The starting design is a 93-residue minibinder that lays its second helix against a STAS domain-containing protein from Planctomycetales, with support from its first and third helices. All structures and binding effects here are computed; none of these binders was made or assayed.

Target sequence: MADYKRFNVDVTEGVTVIRPVDKELSDLVLQDELHEELMRFLVDEKPQKLVINFGTVEYCTTGIINSLLSVKKRVIAADGRFKMCCLTQHVHDAFRALNLEGTVFEVFPTEADAFASFG

Starting binder sequence: PRRRSRRFHRIADFLASPAERASAAGGSGRAARDFRQSLQLLRNLLDYFDDGDADEDVLDRVFERFEELFRRYFPDYDDEAQRFFDRYRRRRQ

Here is the predicted structure of the unmutated complex.
């Protein structure tokens, strides 16, 4: 598994979990680097069951949401499934305000909930 | 926390970078990028929902929220935003 600067990766029982490391994904350089690393990860690993644990992220921008949509589109195009979990209060409120939860992204309270949803 | 994150309940906090909000005079290139990223997100969402046969009410809510946001927080880009909104409305009619 390649090392990444913007997130940690774990694979357990065929489920890949990506955990961004930054609390604020608002700096343009960080946003671009995260996007590029996510796209590289998808090309290299082609996960069939992907969870992004957003639990460290307290603030992000629509640029980050565009990256997440790109992740979903690429995973779906490869016949995979993409889920999110652990949204912090501020990010979760923004997802609901933009009507993204349940419509675009499957969001779960915990990693365990996201894992269970694959089965 | 006791409040429903007032900063994120106002989607403008989500659309503009913290540096742009703190330094409006110094960030014309950054404001343009924030607007373009937000408009691109709207395009991507509309395309996603068109492909997925989404509920018309969902599409209307997303569109309305972005329209309100662009008018309030990206007034310098109102002409570009309005051309997008008008084009979208014509396609749906």
């Amino acid at each position: 598994m390649a090392d990444y600067k913007r997130f940690n990766v774990d694979v357990t029982e065929g489920v890949t979990v990506i955990r961004p490391v930054d609390k604020e994904l608002s700096d343009l350089v960080l946003q671009d680097e995260l996007h590029e690393e996510l796209m590289r990860f998808l090309v290299d690993e082609k996960p069939q069951k992907l969870v992004i644990n957003f639990g460290t992220v307290e603030y992000c921008t629509t640029g980050i949401i565009n990256s997440l949509l790109s992740v979903k589109k690429r995973v779906i195009a490869a016949d995979g499934r993409f889920k999110m979990c652990c949204l912090t209060q501020h990010v979760h409120d923004a997802f609901r305000a933009l009507n993204l939860e349940g419509t675009v992204f499957e969001v779960f309270p915990t990693e365990a909930d996201a894992f269970a949803s694959f089965g | 926390p006791r409040r429903r994150s007032r900063r994120f309940h106002r989607i403008a906090d989500f659309l503009a970078s913290p540096a742009e909000r703190a330094s409006a005079a110094g960030g014309s290139g950054r404001a343009a990028r924030d607007f373009r990223q937000s408009l691109q997100l709207l395009r991507n969402l509309l395309d996603y929902f068109d492909d997925g046969d989404a509920d018309e009410d969902v599409l209307d809510r997303v569109f309305e929220r972005f329209e309100e946001l662009f008018r309030r927080y990206f007034p310098d880009y109102d002409d570009e935003a309005q051309r997008f909104f008008d084009r979208y409305r014509r396609r749906r009619q």

On binder helix 2, L41 rests against target T62, I65 and N66, while S38 and N44 hydrogen-bond to target T62 and N66, respectively. Binder F14 and F66 both meet target L98. Below, residues belong to the binder unless labelled as the target's, and the parent is the best design so far.

Variant 1, I11→L/L41→H/N44→H, is predicted to weaken binding greatly. It cannot be placed reliably on the target. Histidines replace both a nonpolar contact with target I65 and a hydrogen-bond partner of target N66, but their separate effects are unknown.

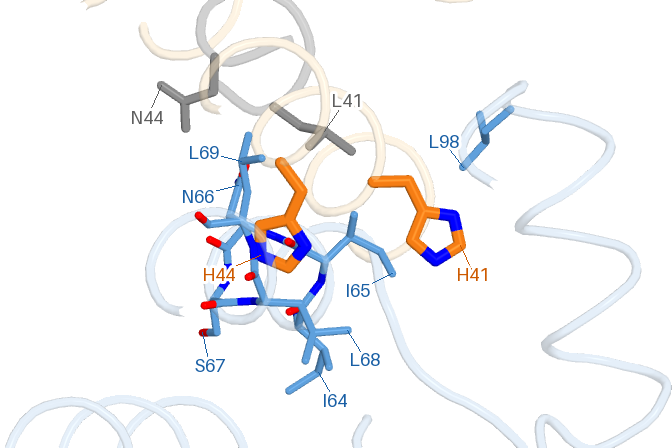
L41→H and N44→H, overlaid on the parent's pose near target I65, N66 and L69, with old side chains gray, new ones orange and target residues blue. Only one of the repeated predictions is pictured each time, with dashes for its possible hydrogen bonds; the discussion ignores those that don't recur across predictions.

With D34→E/Q40→D/A54→M, predicted binding is improved, and this variant becomes the parent. In a loop, M54 reaches target T103, which alanine did not, and V62 gains contact with target N99. E34 and D40 only graze the target. The added packing may help, although no mutation is tested alone.

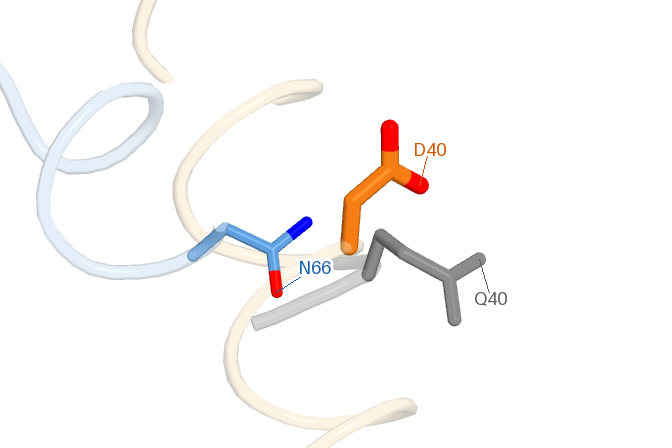
Q40→D beside target N66.

E34→Q/D47→L/V62→G underperforms in silico, and its binding mode is uncertain. Glycine removes the side chain that lay against target N99 and may also loosen helix 3. The other two positions had only marginal contacts.

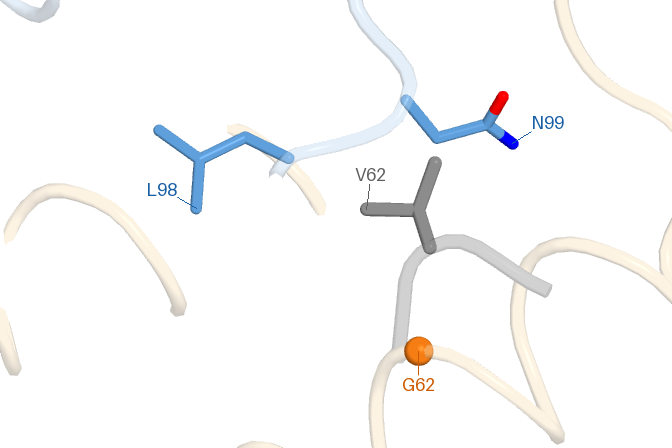
V62→G near target L98 and N99.

For P18→I/L41→R/V62→P, predicted affinity is lower. The binder shifts, I18 loses proline's contact with target Y59, and P62 no longer packs against target N99. R41 hydrogen-bonds to target N66 and the backbone of target T62 but gives up target I65, suggesting that these polar bonds do not offset the lost packing.

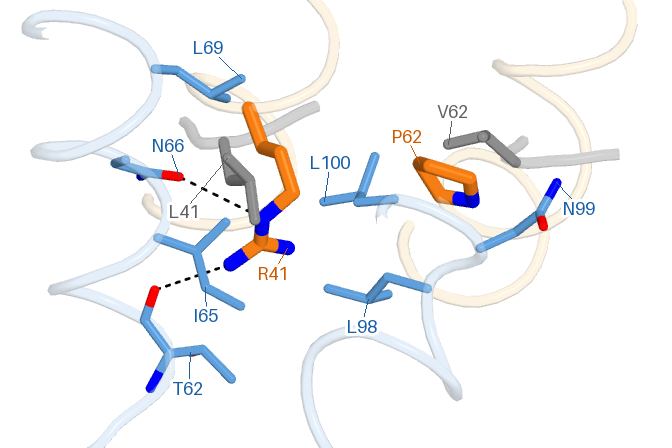
L41→R and V62→P among target T62, I65, N66, L98 and N99.

A16→R/S17→P/L41→A leaves predicted binding essentially unchanged, and the parent is kept. The loop loses its backbone hydrogen bonds to target Y59, while A41 still touches target I65. New bonds from Q37 to target Q31 and T61 may compensate.

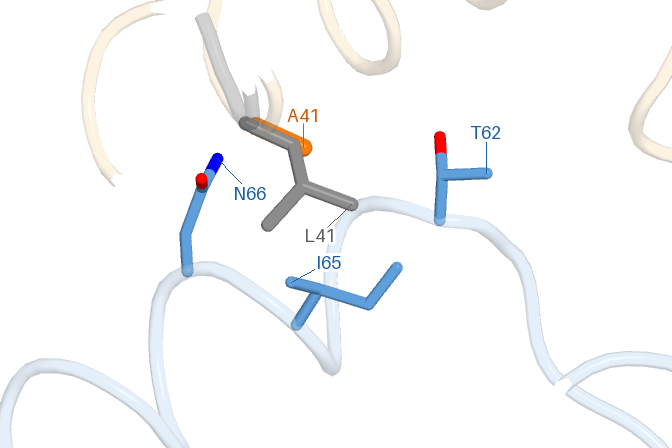
L41→A facing target T62, I65 and N66.

L41→F alone is predicted to strengthen binding greatly and is carried forward. The ring keeps leucine's contacts with target T62, I65 and N66 and extends to target L69 and L100, apparently filling a hydrophobic patch that leucine only partly covered. Nearby, N44 gains packing with target L69 and a hydrogen bond to target S70.

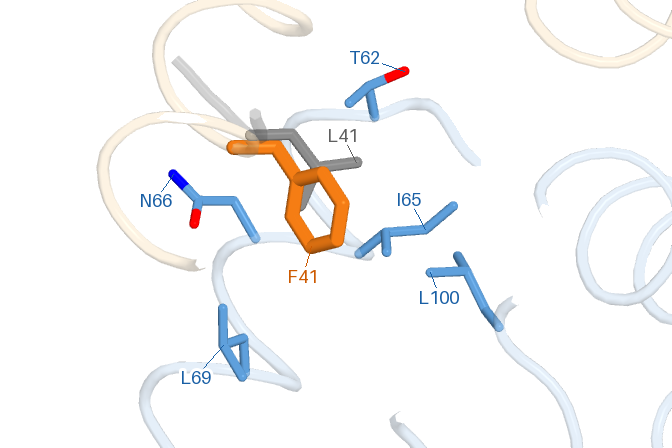
L41→F among target T62, I65, N66, L69 and L100.

With I11→L/L15→T/L45→F, predicted binding is sharply reduced. The smaller, more polar T15 only brushes target T61, where leucine had packed, and F45 reaches the same target residues as before, L69 and V104. F41 loses target T62, and D47 loses its salt bridge to target K73.

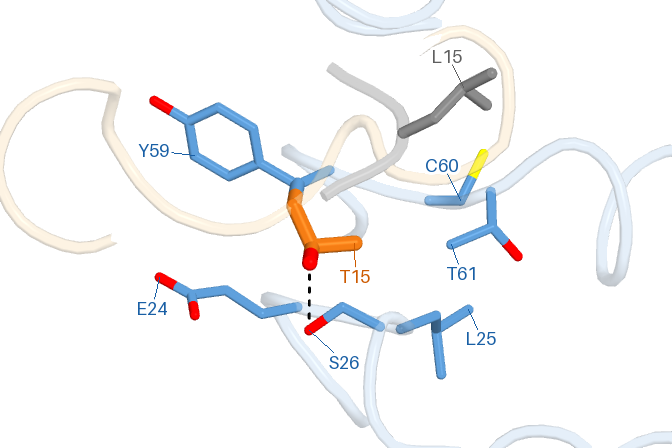
L15→T near target Y59, C60 and T61, with the parent overlaid on the new pose.

L45→F/R61→A/F66→I gives much lower predicted affinity. No dependable complex emerges. Phenylalanine at 45 may crowd the space by target L69 and V104, as both variants carrying it fare poorly, but the ring that met target L98 from position 66 is also gone.

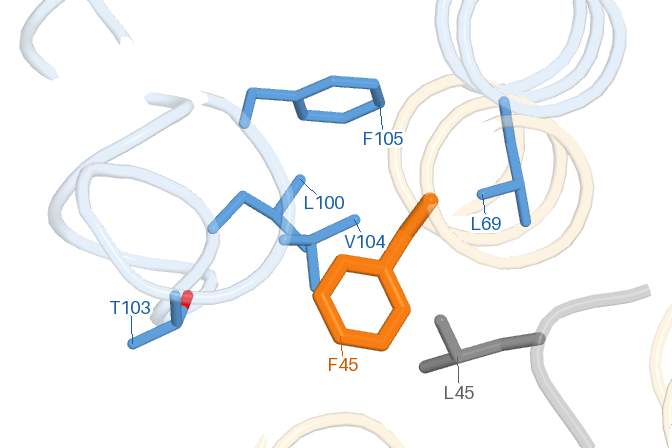
L45→F overlaid on the parent's pose near target L69, L100 and V104.

S38→E/N44→Q/F66→Y also underperforms by a wide margin in silico, with no well-defined placement. In the parent, N44 hydrogen-bonds to target N66, S70 and K73; glutamine keeps the amide but may be too long for that arrangement. The other mutations add a charge near target T62 and a hydroxyl near target L98.

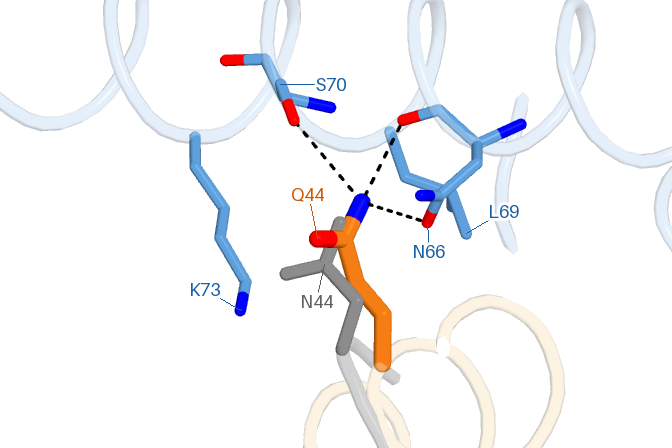
N44→Q near target N66, L69, S70 and K73.

R21→E/S38→L/N44→D is predicted to weaken binding substantially. Its position on the target is again unresolved. Aspartate matches asparagine in size but lacks its hydrogen-bond-donating NH2 group, a possible cause that is not separated from the other two mutations.

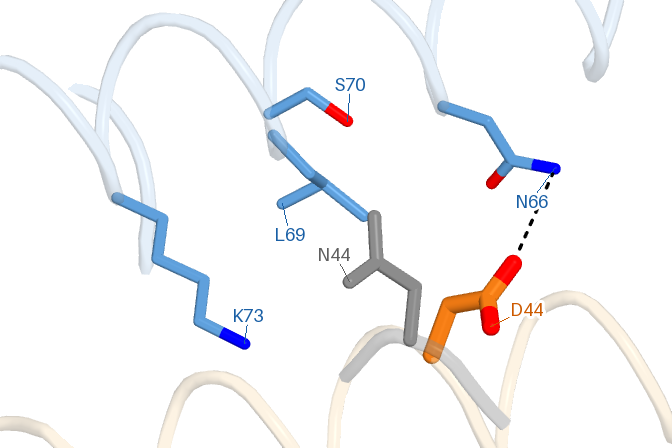
N44→D near target N66, L69, S70 and K73.

A31→T/D51→E/R61→G outperforms the parent in silico and replaces it. The mutated residues do little to explain this: T31 stays off the target, E51 grazes target K73, and G61 loses arginine's hydrogen bond to target N99. Elsewhere, F14 and S38 gain packing with target T61 and T62, respectively, so a small change in seating may be responsible.

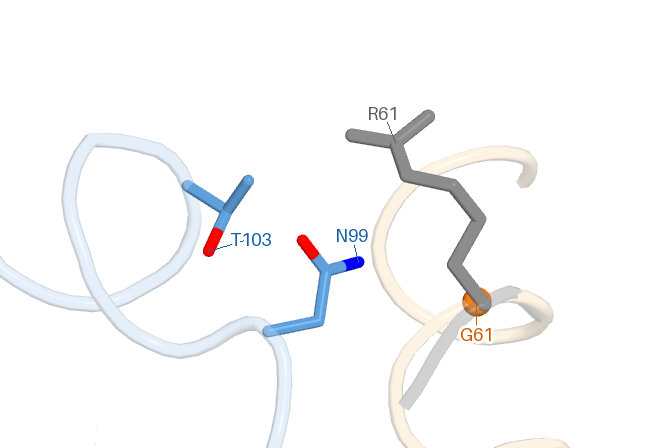
R61→G near target N99 and T103.

For S38→L alone, predicted binding is reduced. Leucine still lies against target T62 but cannot make serine's hydrogen bond, and neighboring Q37 trades its bond to target Q31 for others. A small hydroxyl side chain seems to suit this polar spot better than added bulk.

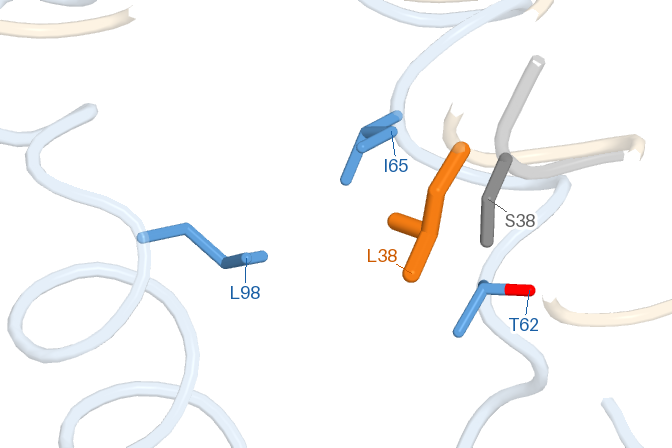
S38→L near target T62, I65 and L98.

R6→A/N44→D/V62→I lowers predicted affinity. Position 6 is off the interface, and I62 preserves valine's contacts with target N99 and L100. D44 still bonds to target N66 and, through the backbone, to target K73, but loses target S70 and L69, making it the likeliest cause.

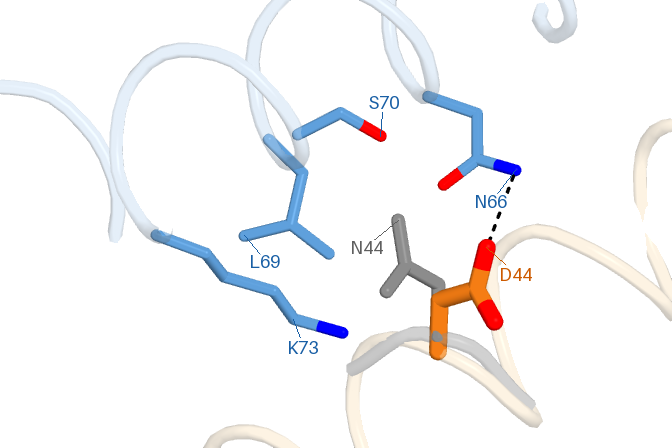
N44→D beside target N66, L69, S70 and K73.

N44→G by itself is predicted to weaken binding severely. The hydrogen bonds to target N66, S70 and K73 all disappear, leaving only a faint contact with target L69. This isolates the importance of the asparagine, although glycine may also destabilize helix 2.

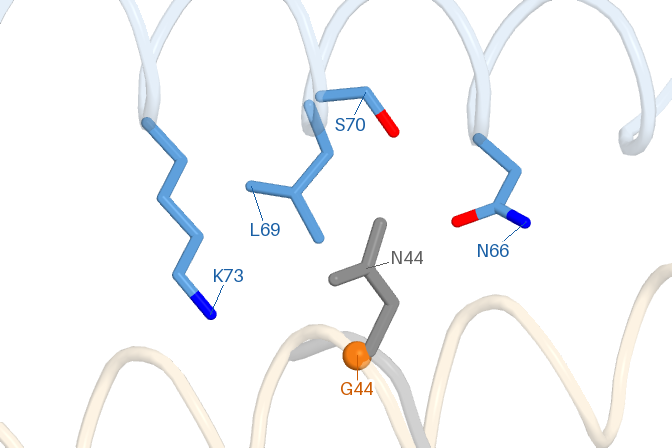
N44→G opposite target N66, L69, S70 and K73.

With R6→A/S38→L/G52→Q, predicted affinity is far lower. L38 now scarcely reaches target T62, Q37 loses target Q31 and G63, and N44 loses its bond to target S70, while L45, Y48 and F49 gain nonpolar contacts. Positions 6 and 52 make no steady contact, so why the drop exceeds that of S38→L alone is unclear.

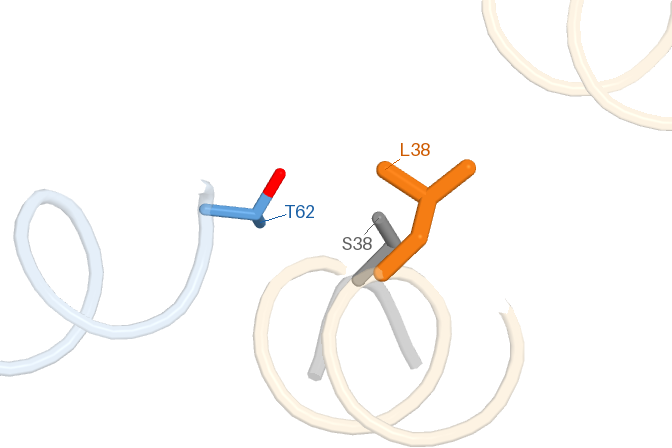
S38→L beside target T62.

N44→D/G61→R/L69→V markedly reduces predicted binding. No reliable pose is found. The variant again removes the amide at 44, restores arginine at 61 and shortens binder L69, which only skimmed target L98; the loss cannot be assigned to any one of these.

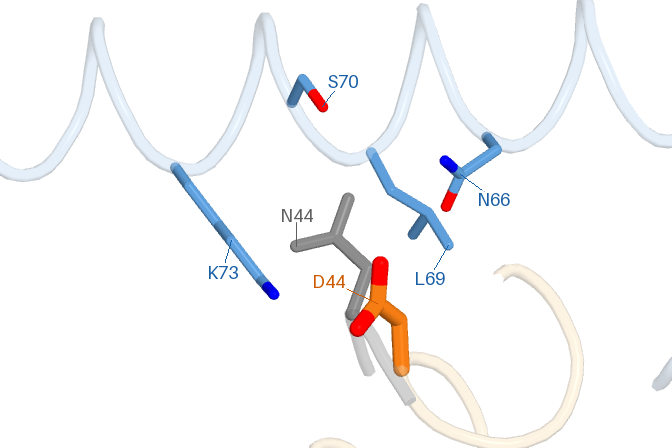
N44→D with target N66, L69, S70 and K73.

The best design overall is the A31→T/D51→E/R61→G variant, which also inherits D34→E/Q40→D/A54→M and L41→F. Its predicted binding is much stronger than that of the starting design, and its interface is modelled with confidence.

Final binder sequence: PRRRSRRFHRIADFLASPAERASAAGGSGRTAREFRQSLDFLRNLLDYFDEGDMDEDVLDGVFERFEELFRRYFPDYDDEAQRFFDRYRRRRQ

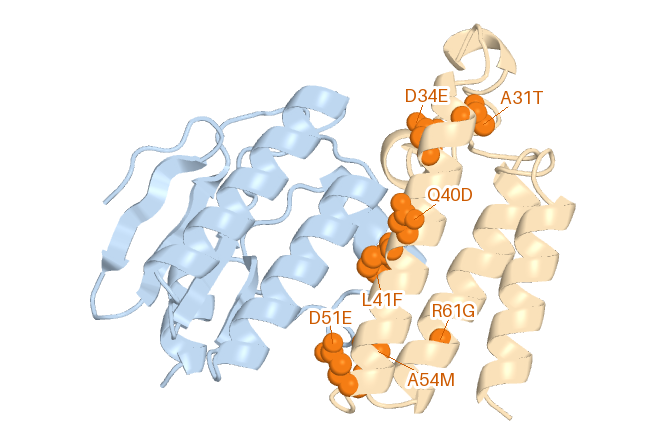
The final complex, with the target pale blue, the binder pale orange and side chains that differ from the start shown as orange spheres.

For this target, the predictions favor a helix that combines hydrophobic packing with well-placed neutral hydrogen bonds. Single mutations give the firmest support to three positions: phenylalanine at 41 against target I65, N66, L69 and L100; asparagine at 44 bonding to target N66, S70 and K73; and serine at 38 bonding to target T62. Around them, the model has Q37 bonding to target Q31, L45 and Y48 covering target L69, F14 and L15 meeting target C60 to T62, and V58, V62, R65 and F66 lying along the target's A97 to T103 stretch.

The predictions disfavor leucine at 38 and every replacement tried at 44. On weaker evidence from combined mutations, they also argue against histidine or arginine at 41, phenylalanine at 45, glycine or proline at 62, and replacing F66.